The target is an MvaT DNA-binding domain-containing protein from Gammaproteobacteria, possibly just one domain of it.

Target sequence: MSIVHEYRNTESEIERLQQHLEKLKGSEQLQKELEFEKKLRDLMEKHQKSLRDVISLLDPDSKLKGQVTSGQADSRRKPRQLKTYKNPHNGEVIETKGGNHTGLKAWKAEYGAEVVDSWLQ

Its site is a helical surface where hydrophobic F36, L40, L43, L51, V54, I55, L57 and L58 are bordered by K32, E33, K39, K46, H47 and D59. The starting design, a 64-residue minibinder, meets this surface with its first and third helices.

Starting binder: SVEFILELAEISIDYPDDERLRRQIIDAIDQVESGSGARRALRRLMRLILIVLRAFMRKMGLHQ

Predicted starting complex, target first:
């Protein structure tokens, strides 16, 4: 009972320690992400800039097709996914976070809202 | 605006797991601060920061 049980118990302990080590590694990566987010947020508040202002500053050749977000402080509840509509008649693409896009309104007026909704990619 | 970019670069040094990218950011900061070829170095620094920021947004956005 002695040596065989000790061997099995040692194997189990090694396995638990390995699992604990992996959990600690995951926690370190999370801490780095949270730390960067905090520093970025603090810096943006110090200079009174939004995340969109920062991206526009860093990438002046932005490929956003004249899409204008209101530029107000973003809501915590805003959807983060962009909706992409592709018009099969002329090949134009509109990306928007909501339905209040001027170009999308024009398409809905021309082709009907139901048809334009079917173009959602 | 140069000051903001330099501050943003400094917080971006420790975030990526890419040591080559980190070294490139440090080198670009030094070039901007030295004044030699500063406009080119600033453009490079802005591109490097954008890579870091896109990686961060991808991790936060794709997981939500």
């Amino acid at each position: 009972m002695s040596i065989v049980h000790e061997y099995r118990n040692t194997e189990s302990e090694i396995e638990r320690l390995q699992q604990h080590l992996e959990k600690l590694k995951g926690s370190e990566q999370l801490q780095k992400e949270l730390e960067f987010e905090k520093k970025l947020r603090d810096l943006m508040e110090k200079h009174q800039k939004s995340l969109r202002d920062v991206i526009s500053l860093l990438d002046p050749d932005s490929k956003l097709k004249g899409q204008v977000t209101s530029g107000q402080a973003d809501s915590r509840r805003k959807p983060r996914q962009l909706k992409t509509y592709k018009n099969p008649h002329n090949g134009e693409v509109i990306e928007t976070k909501g339905g209040n896009h001027t170009g999308l309104k024009a398409w809905k007026a021309e082709y009907g809202a139901e048809v334009v909704d079917s173009w959602l990619q | 605006s140069v000051e903001f970019i330099l501050e943003l670069a400094e917080i971006s040094i420790d975030y990526p797991d890419d040591e080559r990218l980190r070294r490139q950011i440090i080198d670009a900061i030094d070039q901007v601060e030295s004044g030699s070829g500063a406009r080119r170095a600033l453009r490079r620094l802005m591109r490097l920061i954008l890579i870091v920021l896109r990686a961060f947004m991808r991790k936060m956005g794709l997981h939500q």

Every structure and binding outcome here is computed, and nothing is measured. Each mutant is compared with its parent, the best design so far, and all substitutions are in the binder.

How does Y15F/R54E/M57L/K59E fare? Binder Y15 touches target E33 and F36, M57 touches target I55, and R54 and K59 form salt bridges with target D59 and E33.

Prediction: The substitutions are predicted to be tolerated, and the parent stays. Binder F15 keeps the tyrosine's partners, but both bridges vanish, as does one from D17 to target K32. These peripheral charge pairs probably contribute little.

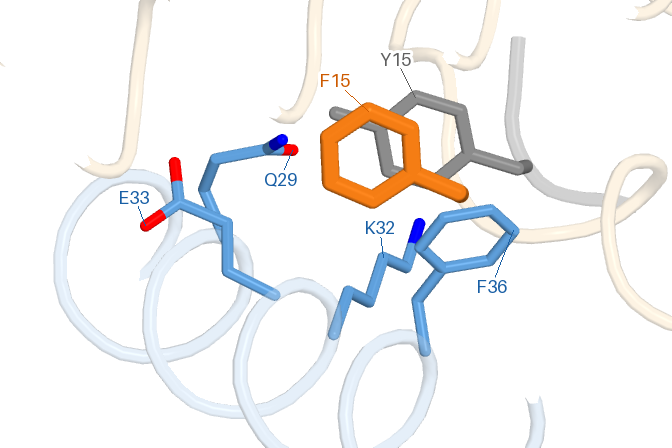
Y15F beside target K32, E33 and F36, with the old side chain gray, the new one orange and the target's residues blue. In every panel, a dashed line is a polar contact in that particular model; the text counts only contacts that most of the models share.

What follows from F4M/I11A/L21I/K59R? Binder F4 nestles among target L43, H47, K49, V54 and L57, and I11 against target F36, K39 and L40. Binder K59 pairs with target E33, while L21 has no lasting contact.

Prediction: The mutant comes out far behind in the prediction, with no reliable placement on the target. Alanine at binder position 11 may leave a hydrophobic gap, though its effect is not isolated.

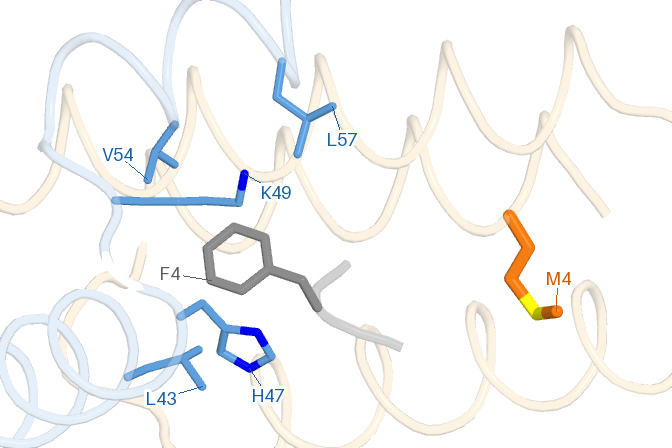
F4M overlaid on the parent's pose, near target L43, H47 and L57.

Does E7W/L8V/M46Y/M57Y help or hurt? Binder E7 bonds with target K46 and H47, L8 touches target L43 and L58, and M46 and M57 meet target L58 and I55.

Prediction: It is expected to hurt greatly. No dependable complex emerges, perhaps because the glutamate's polar bonds are lost while bulky rings crowd the interface.

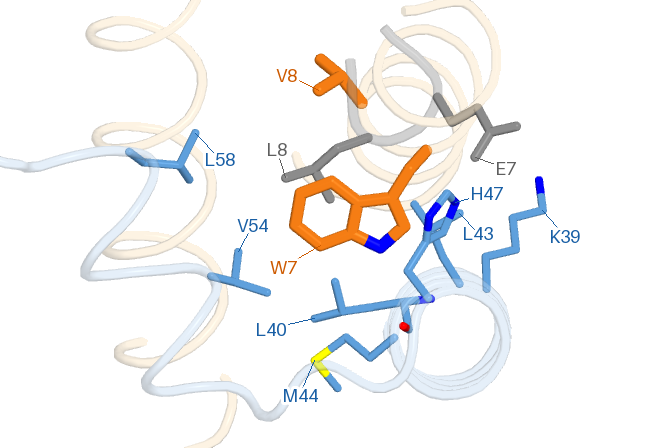
E7W/L8V overlaid on the parent's pose, near target L43, H47 and L58.

What about E7T/F56V, which replaces that same glutamate and the binder ring lying against target F36 and E37?

Prediction: Predicted binding is sharply reduced, and the binder's position becomes uncertain. Threonine cannot make a salt bridge and valine covers less surface than phenylalanine, so either could be responsible.

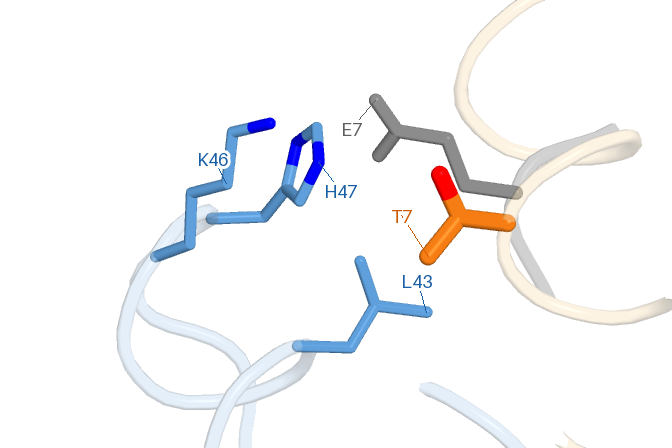
E7T overlaid on the parent's pose, near target L43, K46 and H47.

How does L8W/Y15K/I49W/F56W compare? Binder L8 and I49 share target L58, while binder Y15 and F56 share target F36.

Prediction: The combination is predicted to be very damaging and yields no trustworthy arrangement. Three tryptophans may be too much bulk together, and lysine removes a ring beside target F36.

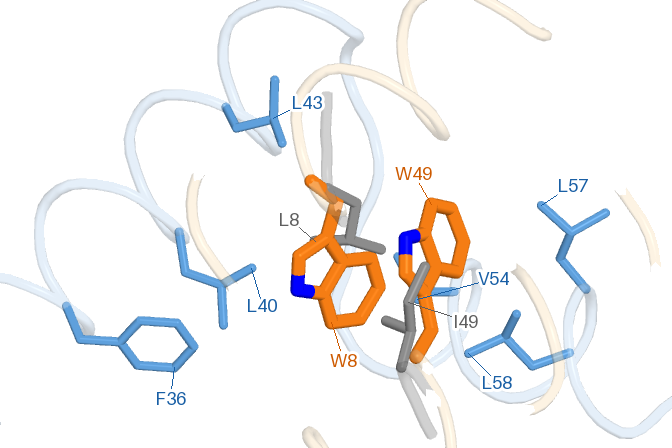
L8W/I49W with target L40, L43, V54 and L58.

What does F4M/I11A/I49V/F56W do? Binder F4 and I49 touch target L57 and L58 respectively, and binder I11 and F56 both touch target F36.

Prediction: It is predicted to impair binding severely, leaving no convincing pose. Both mutants containing I11A fare badly, which casts suspicion on that substitution without proving it responsible.

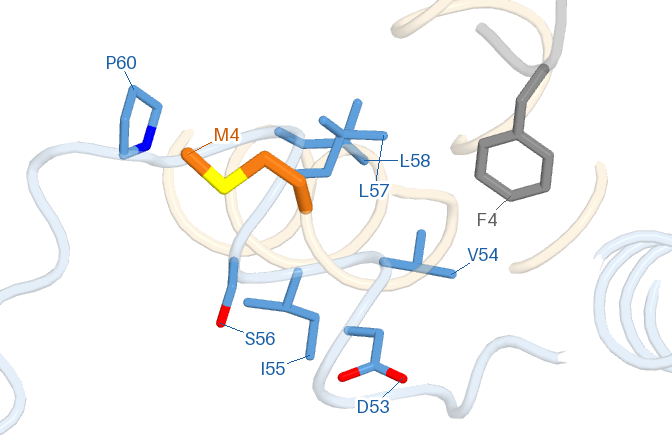
F4M overlaid on the parent's pose, with target V54, L57 and L58.

What happens with Q24E/F56W? Binder Q24, in the second helix, has no regular partner, and F56 rests against target F36 and E37.

Prediction: The pair is predicted to improve binding, and this mutant becomes the parent. Binder E24 hydrogen-bonds to target H89 and touches target V115, while W56 additionally reaches target L40, though L8 leaves target L58. The gain could come from engaging a second target patch, from the broader ring, or both.

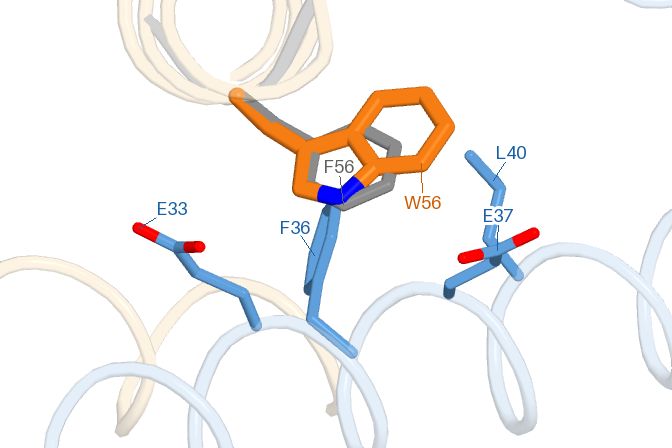
F56W near target F36, E37 and L40, with the old binder overlaid on the new pose.

Where does L8F/V52A/M57Y/Q64L land? Binder L8 now touches target L43 and V54, V52 and M57 touch target F36 and I55, and Q64 is unengaged.

Prediction: It comes out behind in the prediction. Binder F8 adds contacts with target F36, L40 and L58, but A52 and Y57 lose theirs, and K59 loses its bridge to target E33. The losses apparently outweigh the extra packing.

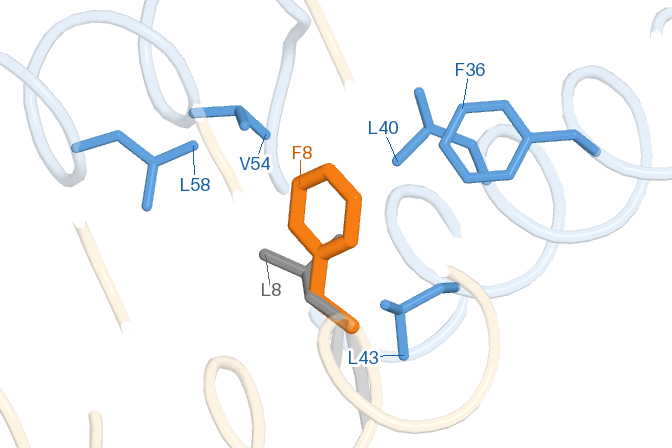
L8F among target F36, L40, L43 and L58, with the old binder overlaid on the new pose.

What is the effect of F4M/P16V/D17S/M46R? Binder F4 occupies its niche by target L43, H47 and L57, and M46 touches target L58. In the binder's loop, P16 has no partner and D17 only grazes target K32.

Prediction: Predicted binding is improved, and all four substitutions are carried forward. Binder M4 keeps target H47, K49 and L57, and R46 keeps target L58. The binder shifts, bringing its I11 onto target L43 and its E3 and D14 into salt bridges with target K46 and K39. This reseating may matter more than any one new side chain.

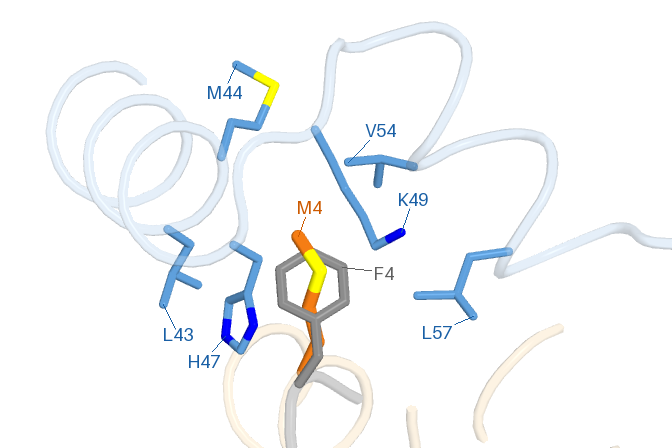
F4M among target L43, H47, K49 and L57.

How does S1R/D14E/S17D/I49A perform? Binder S1 brushes target L57, D14 pairs with target K39, S17 is unengaged, and I49 lies against target L58.

Prediction: It is expected to hurt substantially. Binder E14 and A49 keep their partners and D17 pairs with target K32, but E3 loses target K46. The contacts hardly explain so large a drop, although alanine may cover target L58 poorly.

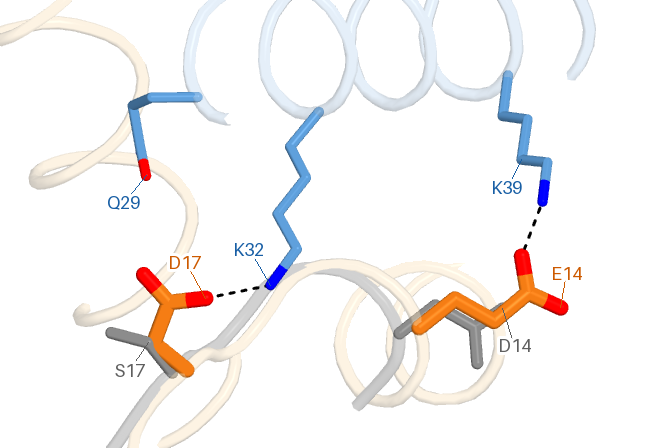
D14E/S17D with target Q29, K32 and K39.

What comes of L50V/W56V, given that binder L50 touches target L58 and D59, and W56 spans target F36, E37 and L40?

Prediction: This mutant falls far behind in the prediction. Binder V50 retains only target L58, and V56 only target F36. Both valines probably have too little reach to fill the interface.

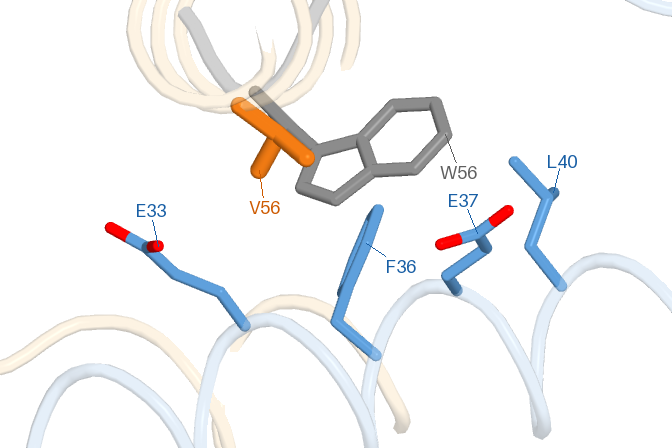
W56V beside target F36, E37 and L40.

And I11Y/Y15D/I49V/L53E? Binder I11 sits among target F36, K39, L40 and L43, and Y15 covers target F36 while hydrogen-bonding to target E33. Binder I49 and L53 meet target L58 and L51.

Prediction: The set is predicted to be highly damaging, with no credible docking. Placing carboxylates against hydrophobic surface is a likely cost, and tyrosine may not fit at binder position 11.

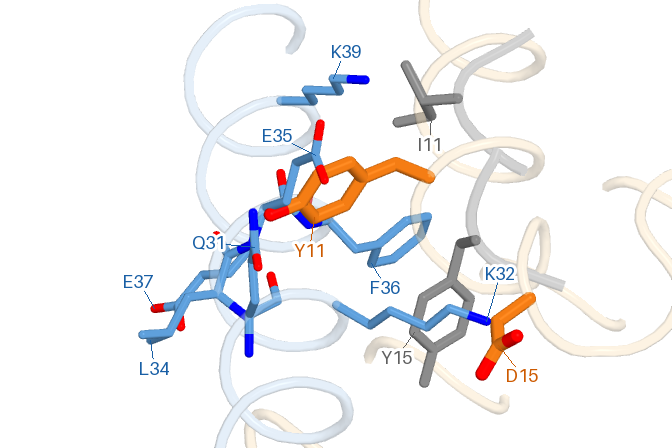
I11Y/Y15D overlaid on the parent's pose, near target K32, F36 and K39.

What results from I5P/L8F/S12T/L53V? Binder I5 touches target L57, L8 touches target L43 and V54, S12 skims target F36, and L53 meets target L51.

Prediction: Predicted binding is essentially unchanged, so the parent stays. In a shifted pose, binder F8 adds target L40, T12 settles on target F36, and R20 and E24 gain hydrogen bonds to the second patch. These gains may offset lost contact at binder P5 and fainter contact at V53.

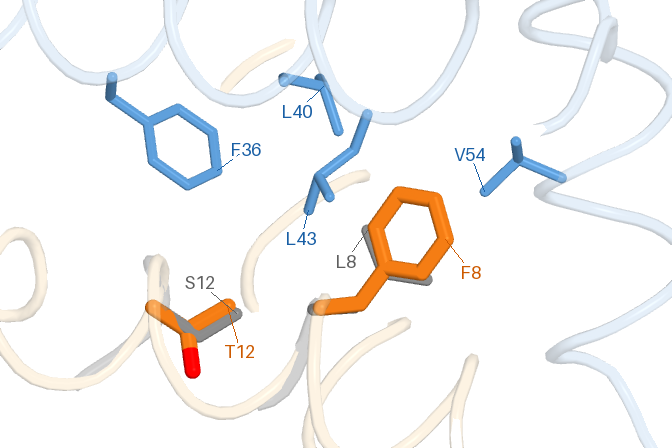
L8F/S12T near target F36, L40 and L43, with the old binder overlaid on the new pose.

How does E3M/R46M fare, when binder E3 forms a salt bridge with target K46 and R46 leans on target L58?

Prediction: It comes out about level in the prediction and is not adopted. Binder M3 loses contact, while M46 touches target L58 and P60. Either the bridge is dispensable or the added packing compensates.

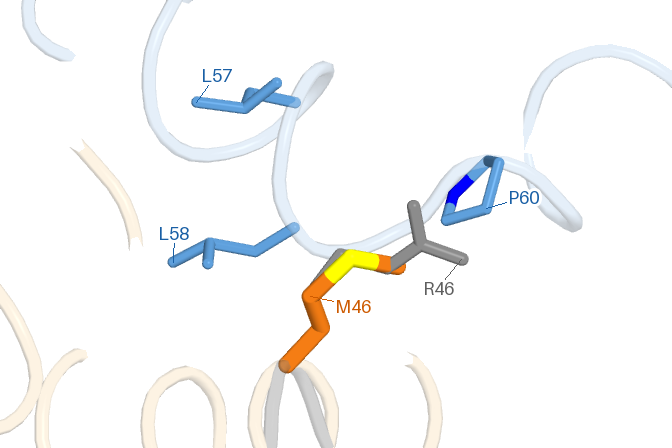
R46M near target L57, L58 and P60, with the old binder overlaid on the new pose.

What does L50V/L53W bring? Binder L50 contacts target L58 and D59, and L53 contacts target L51.

Prediction: Predicted binding is greatly reduced. Binder W53 spreads across target L40, L51, V54, I55 and L58, yet the pose moves, V50 loses target D59, and I11 loses target L43. The large ring may gain its contacts by displacing others, though L50V could also be to blame.

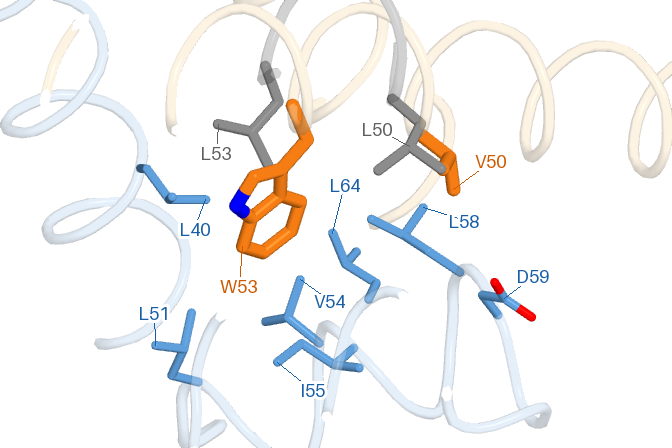
L50V/L53W with target L51, I55, L58 and D59.

How does W56F/H63P compare? Binder W56 covers target F36, E37 and L40, while H63, in the tail, has no stable contact.

Prediction: The pair is predicted to be advantageous and gives the new parent. Binder F56 gives up target L40 and P63 stays unengaged, but R20 hydrogen-bonds to the backbone of target E110, and E24 regains target H89 and V115. The second patch plausibly supplies the benefit, and tryptophan's extra reach seems unnecessary.

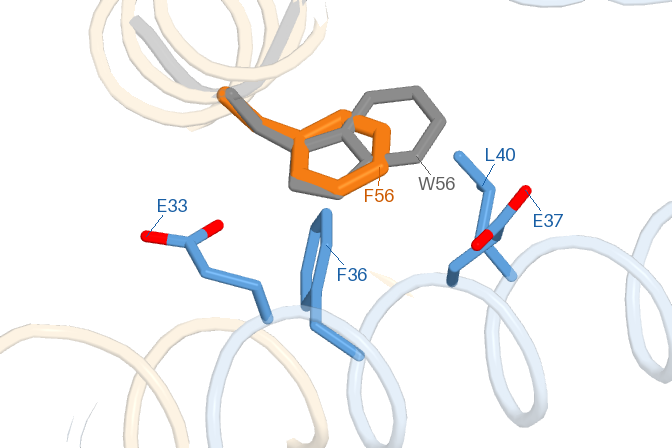
W56F near target F36, E37 and L40, with the old binder overlaid on the new pose.

What follows from Y15F/L50P? Binder Y15 touches target K32 and F36 and hydrogen-bonds to target E33, while L50 touches target L58 and D59.

Prediction: It is predicted to impair binding heavily. Binder F15 loses the hydrogen bond, P50 keeps only target L58, and the pose shifts, with R20 and E24 losing their bonds. Since Y15F appears in an earlier tolerated mutant, proline distorting the third helix is the likelier cause.

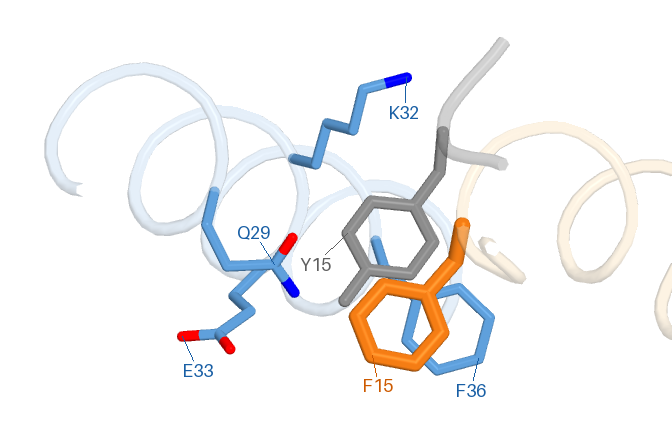
Y15F beside target K32, E33 and F36.

What about D14E/R44K/L53Q/F56I? Binder D14 pairs with target K39, R44 touches target P88 and S118, L53 meets target L51, and F56 meets target F36 and E37.

Prediction: The mutant trails far behind in the prediction and cannot be placed with confidence. D14E and R44K preserve charge, so suspicion falls more on the polar glutamine and the missing ring.

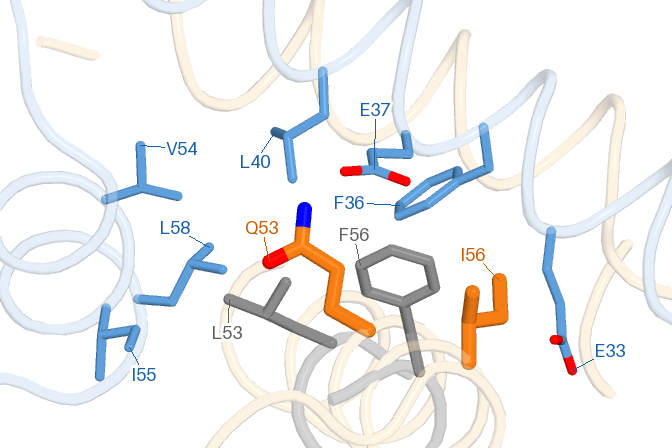
L53Q/F56I with target F36, E37, L40 and I55.

Does D14Y/L50P help or hurt? Binder D14 bridges to target K39, and L50 lies on target L58 and D59.

Prediction: It is expected to hurt badly. Binder Y14 scarcely reaches target K39, P50 loses target D59, and I11, Y15 and R20 each lose an interaction. Helix distortion is again plausible, perhaps compounded by the lost salt bridge.

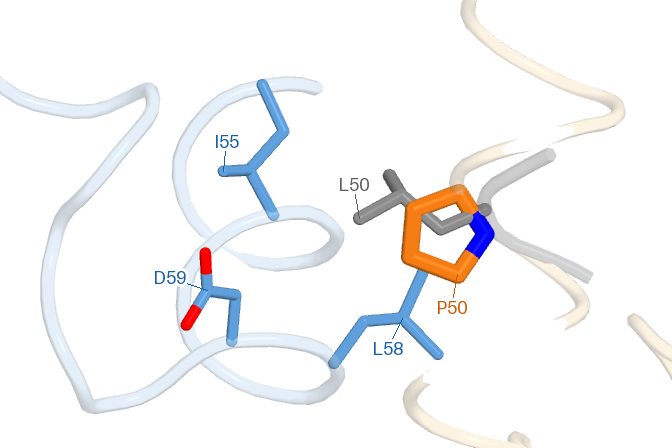
L50P near target I55, L58 and D59.

The best design overall is the W56F/H63P mutant, which differs from the start by F4M/P16V/D17S/Q24E/M46R/H63P. It comes out far ahead of the start in the prediction, with moderate confidence in its modelled interface.

Final binder: SVEMILELAEISIDYVSDERLRREIIDAIDQVESGSGARRALRRLRRLILIVLRAFMRKMGLPQ

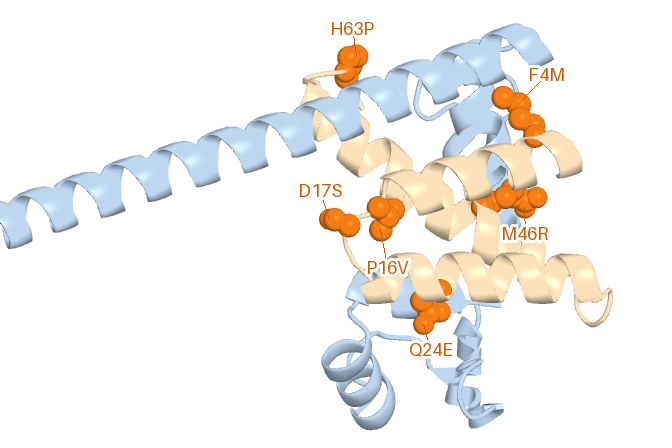
The final complex, with the target pale blue, the binder pale orange and side chains that differ from the start as orange spheres.

The predictions favor a binder that covers the target's hydrophobic surface with well-fitted side chains, although grouped substitutions leave individual roles inferred. That means isoleucine at binder position 11 against target F36, L40 and L43, aromatic rings at 15 and 56 beside target F36, binder I49 and L50 on target L58, and a modest aliphatic residue at 53 near target L51.

Around this core, they favor acidic binder E7 and D14 facing target K46 and K39, and hydrogen bonds from binder R20 and E24 to target E110 and H89. Binder positions 3, 46, 54 and 59 appear more forgiving. The predictions argue against shrinking binder residues 11, 49 or 50, replacing E7, removing the ring at 56, putting proline at 50, or making 53 polar or very bulky.